# Nanobody design against the ferric uptake regulation protein

This site on the ferric uptake regulation protein of Nitrosomonadaceae mixes a tryptophan and several leucines with charged side chains and exposed backbone. A binder has to cover the greasy surface without stranding the polar groups around it. All structures here are models, and all binding effects are computed from them rather than measured.

Target: MERNTRQRNAILGVITEAGRPLSTQEILVEGQAAVPSLSIATVYRTLKDLITEGWIVPVKLPGEADRYELTKLGKHYHFKCSSCSKVFDIHERIKNNNLPAPADFIVESYDLILYGRCSECVPKPGGTEPGVAKHLV

Starting nanobody: EVQLVESGGGLVQPGGSLRLSCAASGYTDSIVFMGWYRQAPGKGREFVAAINRRGSTRYADSVKGRFTISRDNSKNTVYLQMNSLRAEDTAVYYCAAYDSYRGRYAYWGQGTQVTVSS

The two are predicted to dock like this:
């Protein structure tokens, strides 16, 4: 019981401090700083419980393994970096006077996922040349 | 704009009890949970307890079974009932609110001192 409490607090603490959706591998690595014996099986089990209890939600992206973030109030959208594979929240709402919908269609909802390079992966002008470019998860 | 005001700290003997209160004003729908952190002299801030909007609670190992977090939505107030207090519970206790829109602990109280000594 106490070890389960420590494991749960480590996992939720990692997600809380990240401020963005995390993969299970990111959660495992960061959680092992506090609980070195933390296993991937425990991470999956704990994430399931935390979802049921309303602490976190899965972030689903087409063709991607789920990420996990704290439960949000209201709609928000996501940015995936094509270079490092990290996922970020889009904190501001997209100004959108017109959604591209056919005439006489009623839009009831939409999703938005942006793909590109995050600020850490954008090439810097006149700076150090990147080595062999390789996109990693 | 959310403001958090703590109260209820003080001096108490080991084994005693205190109840901390955190009154929130301007509380918004973007706050996904509220909780308590504490900081002993010369140490970093550590998690104590949290409660989410569904009423689910979390506790640090060191306080589980002794402390109880609760809330009164009609007063926008979160409480921390601290029982069986020990010398190691001596710290400044901070109320905090996590803002999901900002993705961080955006709101903190100024802290209330809890001292456990004979």
């Amino acid at each position: 019981m106490e070890r389960n409490t420590r494991q749960r607090n480590a996992i939720l603490g990692v997600i809380t401090e990240a401020g963005r959706p995390l993969s299970t591998q990111e959660i495992l690595v960061e959680g092992q700083a506090a609980v070195p014996s933390l296993s991937i099986a425990t991470v999956y089990r704990t994430l399931k419980d935390l979802i049921t209890e309303g602490w976190i939600v899965p972030v689903k992206l087409p063709g991607e393994a789920d990420r996990y973030e704290l439960t949000k109030l209201g709609k928000h959208y996501h940015f995936k970096c094509s270079s490092c594979s990290k996922v970020f929240d889009i904190h501001e709402r997209i100004k959108n006077n017109n959604l591209p919908a056919p005439a006489d269609f009623i839009v009831e909802s939409y999703d938005l996922i942006l793909y590109g390079r995050c600020s850490e992966c954008v090439p810097k002008p006149g700076g150090t040349e990147p080595g062999v470019a390789k996109h990693l998860v | 704009e959310v403001q958090l005001v703590e109260s209820g700290g003080g001096l108490v003997q080991p084994g005693g009890s205190l109840r901390l209160s955190c009154a929130a004003s301007g509380y918004t729908d973007s706050i996904v949970f509220m909780g308590w952190y504490r900081q002993a002299p010369g140490k970093g801030r550590e998690f104590v307890a949290a409660i989410n909007r569904r009423g689910s609670t979390r506790y640090a190992d060191s306080v589980k079974g002794r402390f109880t977090i609760s809330r009164d939505n009609s007063k926008n107030t979160v409480y921390l009932q601290m029982n069986s207090l020990r010398a190691e519970d001596t710290a400044v206790y901070y109320c905090a609110a996590y803002d999901s829109y900002r993705g961080r602990y955006a709101y903190w109280g100024q802290g209330t001192q809890v001292t456990v000594s004979s």

Numbering is sequential along each chain, not an antibody scheme. Each variant mutates the incumbent, the best binder so far.

## The target surface around W55 and L70

Y98→R + S100→R + Y105→W alters CDR3. Y98 packs on target T16 and L70 and hydrogen-bonds to the T16 backbone, S100 contacts target K72, and Y105 grazes T16. The variant is predicted to fall far short of the incumbent. No reliable pose emerges. Added positive charge near K72 may be unwelcome, but the mutations cannot be judged separately.

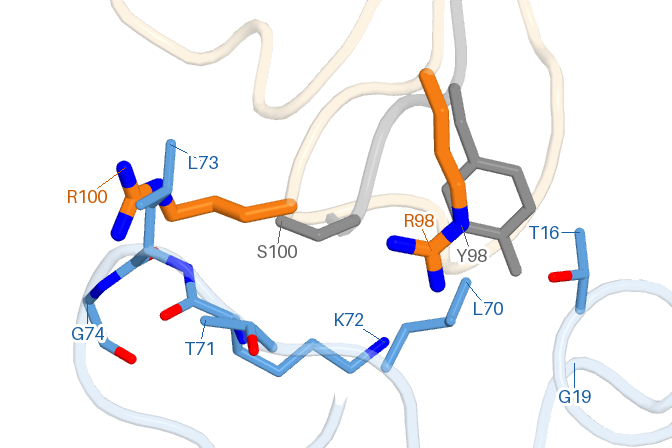
Y98→R and S100→R, overlaid on the earlier pose near target T16, L70 and K72, with old side chains gray, new ones orange and target residues blue. Throughout, dashed lines are the polar contacts of just the one model drawn; the text goes by what most predictions agree on, which may be fewer bonds.

When Y98→D alone replaces the ring on target T16 and L70, the complex is predicted to be far weaker. It has no dependable pose, probably because a short, charged aspartate cannot cover that largely nonpolar surface.

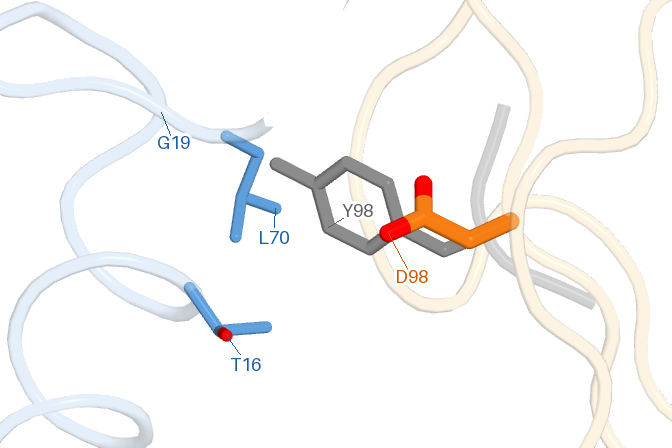
Y98→D, overlaid on the earlier pose by target T16, G19 and L70.

V32→W + A50→Y + S56→K enlarges three residues: V32 rests on target L73, A50 and S56 rest on target W55, and S56 also bonds to the target E53 backbone. Think of this as a large predicted downgrade. The model finds no convincing arrangement, perhaps because of crowding.

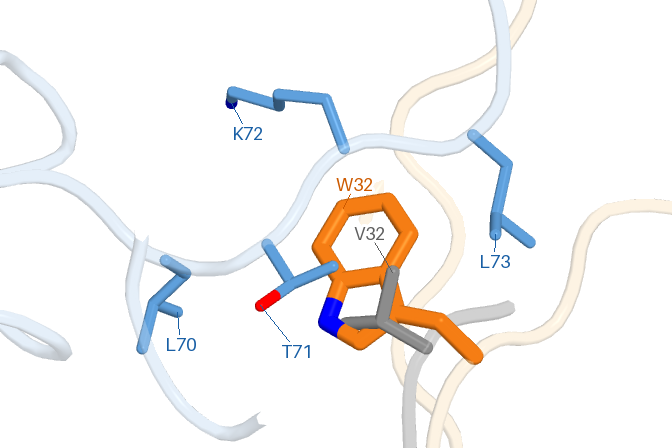
V32→W, overlaid on the earlier pose by target L70 to L73.

## The target loop at K72 and L73

In R54→K + S56→A + S100→E, the outgoing R54 bonds to the target T52 backbone and packs on target E53 and G54, S56 touches E53 and W55, and S100 touches K72. The variant is predicted to outperform the incumbent and replaces it. K54 keeps only the T52 bond, and A56 packs on E53 and W55. E100 packs on target K72 and L73 and bonds to the backbone of L73 and G74. A carboxylate suits backbone NH groups near a lysine, though its contribution is not isolated.

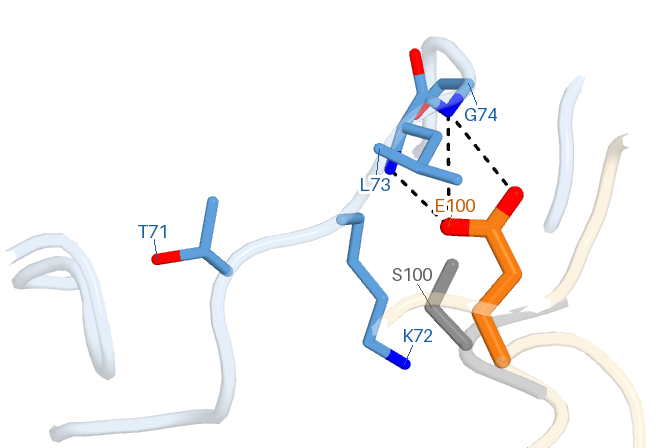
S100→E beside target T71 to G74.

When D29→I changes a CDR1 residue that only brushes target L73, the modelled complex is weaker. Isoleucine makes no better contact, and elsewhere binder D61 loses its salt bridge with target R6. The local contacts do not explain the decline.

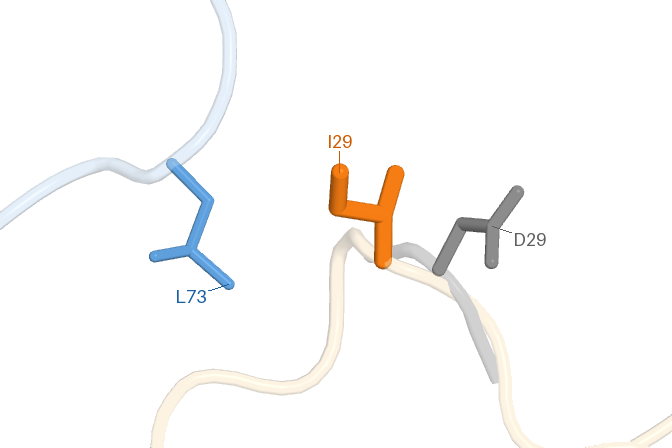
D29→I beside target L73.

## CDR2 between target N9 and W55

N52→D + R58→L + Y59→E affects a hydrogen-bond network. N52 bonds to the backbone of target E53 and G54 and packs on W55. R58 and the Y59 backbone bond to target N9, and R58 also lies on target L12 and W55. Think of the set as a major downgrade to predicted binding. No trustworthy pose results. Aspartate lacks the side-chain donor of asparagine and adds charge near E53, which is one possible cause.

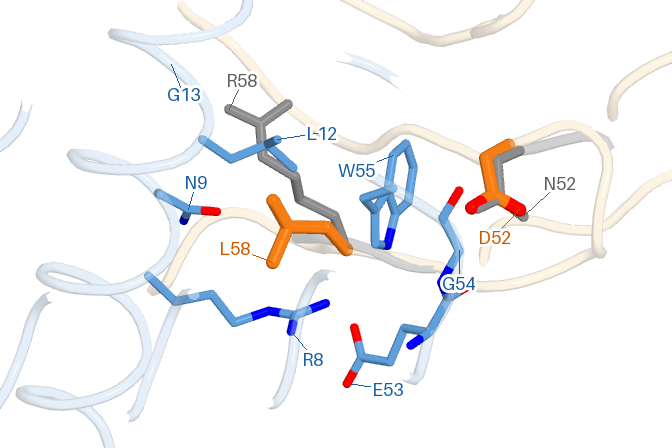
R58→L and N52→D, overlaid on the earlier pose near target N9, L12, E53 and W55.

R58→W alone swaps the arginine on target N9, L12 and W55 for an indole. The binder is predicted to beat the incumbent and takes its place. W58 keeps those contacts and adds target G13, so a broad ring probably covers the helix better while still hydrogen-bonding.

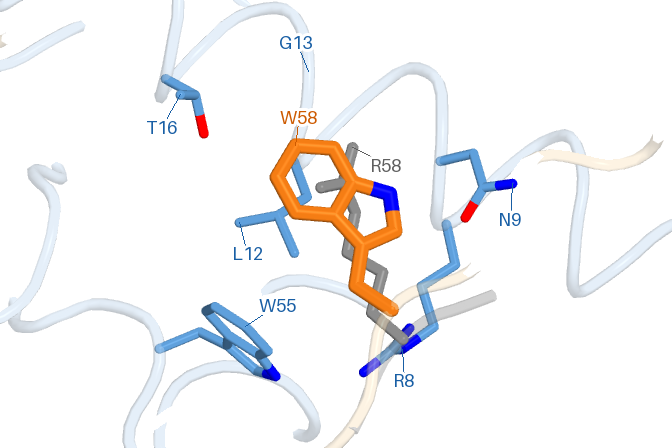
R58→W among target N9, L12, G13 and W55.

V32→N + W58→T + Y59→H replaces that tryptophan, the valine on target L73, and the tyrosine whose backbone bonds to target N9. With these introduced, the predicted complex is tighter, and all three carry forward. N32 adds a bond to the target T71 backbone. T58 gives up L12 and G13 but keeps N9 and W55, and H59 keeps the backbone bond. Binder F33, A50 and Y105 gain packing on target T71, W55 and T16 respectively, while E100 loses packing on L73. The benefit may come from a better overall seating.

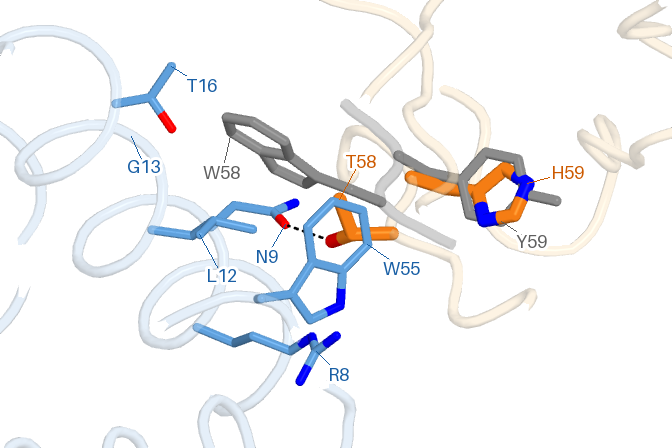
W58→T and Y59→H near target N9, L12 and W55.

D29→T + A56→L + E100→K changes the glancing contact with target L73, the alanine on target E53 and W55, and the glutamate on the K72 loop. Think of it as a predicted downgrade. The pose shifts: L56 lies on target R8, N9, L12 and W55, while T29 and K100 hold no stable contact. Bulk at 56 or charge reversal at 100 could be responsible.

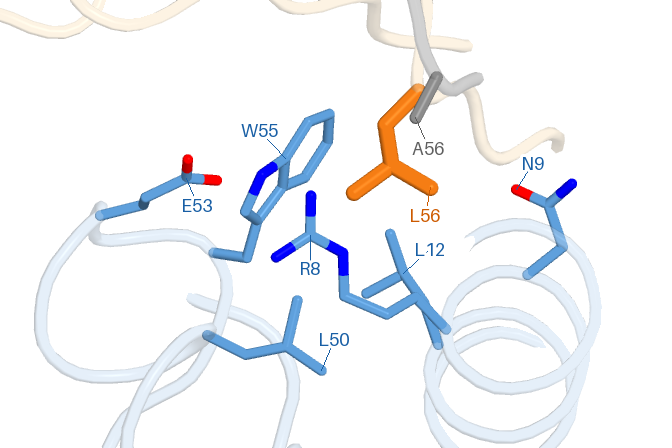
A56→L near target R8, N9, L12 and W55, with the old binder overlaid on the new pose.

## CDR1 and the CDR3 flank

In D29→F + I31→F + N32→V, the first two residues skim target L73, while N32 packs on it and bonds to the T71 backbone. The binder is predicted to underperform the incumbent. Neither new ring gains a real contact, and V32 only packs on T71. Binder F33 loses T71, although E100 regains packing on L73. The missing hydrogen bond is a plausible cost.

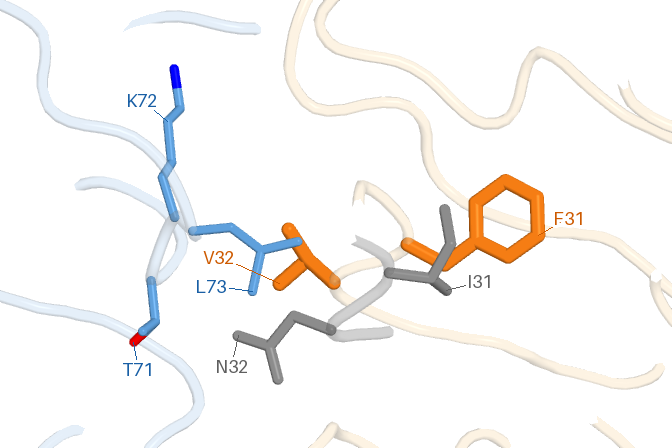
N32→V and I31→F near target T71, K72 and L73.

When Y105→F removes the hydroxyl from the ring on target T16, predicted binding is essentially unchanged, and the incumbent stays. F105 packs on T16 too, suggesting the hydroxyl matters little.

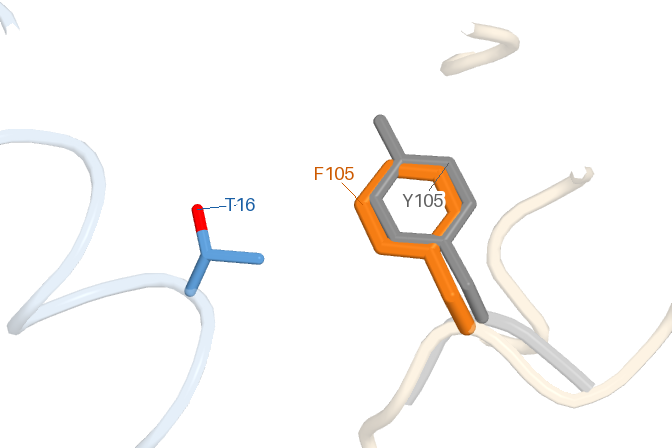
Y105→F beside target T16.

G103→N adds a side chain where glycine hardly reaches target T16 and G19. Think of it as an upgrade to predicted binding, which gives a new incumbent. N103 packs on G19 and bonds to its backbone and to target K72 and D89, and binder E100 gains a backbone bond to K72. An amide both donates and accepts hydrogen bonds, which probably suits this mixed-charge spot.

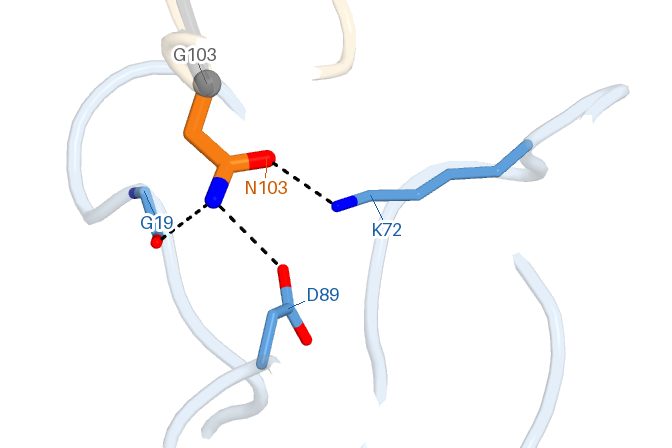
G103→N among target G19, K72 and D89.

## The aromatic contacts

F33→W enlarges the ring on target W55, L70 and T71. The variant is predicted to trail the incumbent badly. No credible pose is found, suggesting that an indole is too large here.

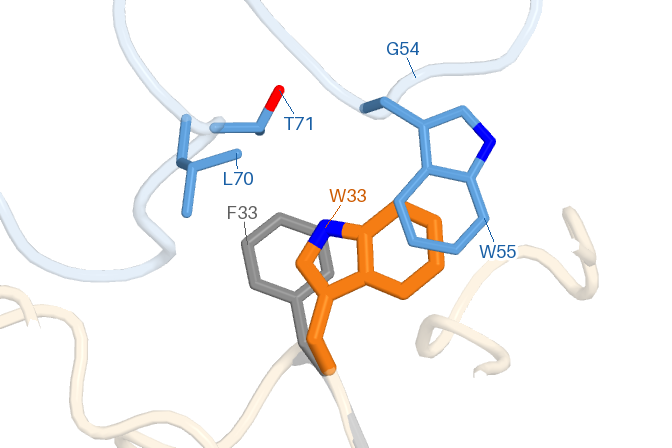
F33→W, overlaid on the earlier pose by target G54, W55, L70 and T71.

D29→S + A56→G + Y98→L trims residues that graze target L73, pack on E53 and W55, and pack on T16 and L70, respectively. With these introduced, the modelled complex is much weaker. Its pose is unresolved. Every replacement of Y98 tried shares this result, though only aspartate is tested alone.

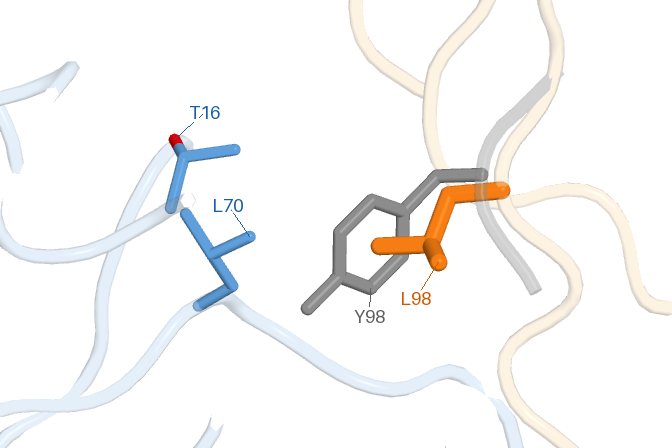
Y98→L, overlaid on the earlier pose by target T16 and L70.

F33→Y + E100→Q + Y101→H alters the ring on target W55, L70 and T71, the glutamate bonded to target K72, L73, G74 and H91, and the tyrosine on H91. Think of it as a downgrade in predicted affinity. Y33 keeps its packing and adds bonds to the W55 and T71 backbone. However, Q100 retains only the L73 hydrogen bond, and H101 scarcely meets H91. These losses probably outweigh the additions.

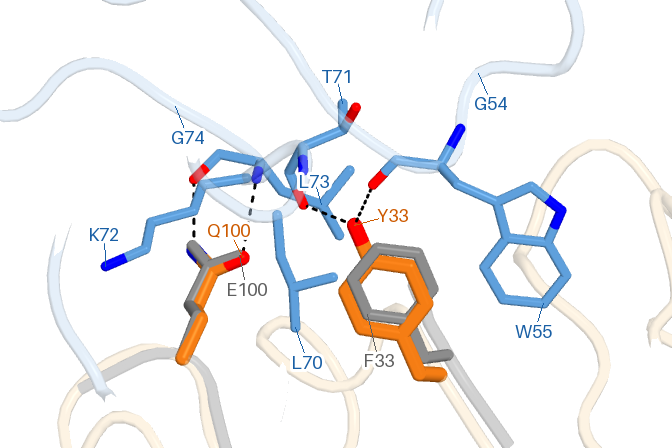
F33→Y and E100→Q near target W55 and L70 to G74.

## What the target wants

The best design carries V32→N + R54→K + S56→A + R58→T + Y59→H + S100→E + G103→N. It has a confidently modelled interface and is predicted to bind far better than the start.

Final nanobody: EVQLVESGGGLVQPGGSLRLSCAASGYTDSINFMGWYRQAPGKGREFVAAINRKGATTHADSVKGRFTISRDNSKNTVYLQMNSLRAEDTAVYYCAAYDEYRNRYAYWGQGTQVTVSS

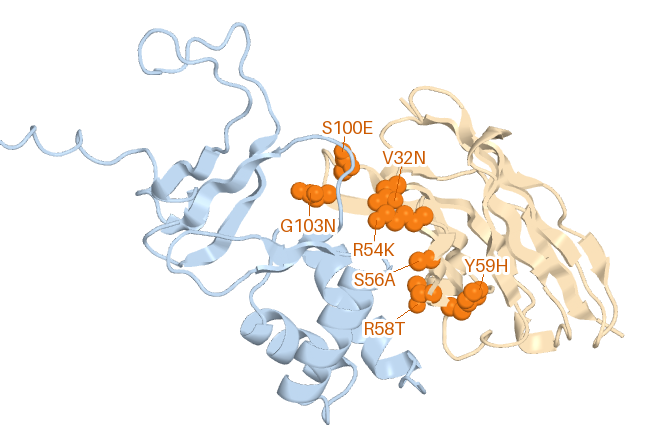
The whole final complex, with the target pale blue, the binder pale orange and side chains that differ from the start as orange spheres.

The predictions favor a nonpolar center, with binder F33 on target W55 and L70, binder Y98 on target T16 and L70, and small alanines at binder 50 and 56 against W55. Binder 58 accommodates either tryptophan or threonine, both of which bond to target N9. At the edge, binder Y101 covers target H91, and either tyrosine or phenylalanine serves at 105.

Around the center, the predictions favor hydrogen-bonding side chains, often paired with target backbone: binder N32 with T71, N52 with E53 and G54, E100 with L73 and G74, and N103 with G19, K72 and D89. Only N103 among these is supported by a single mutation.

The clearest things to avoid are tryptophan at binder 33, aspartate at 98 and isoleucine at 29. Combined mutations also argue, less firmly, against other replacements of Y98, positive charge at 100 and extra bulk facing target W55 from positions 50 and 56.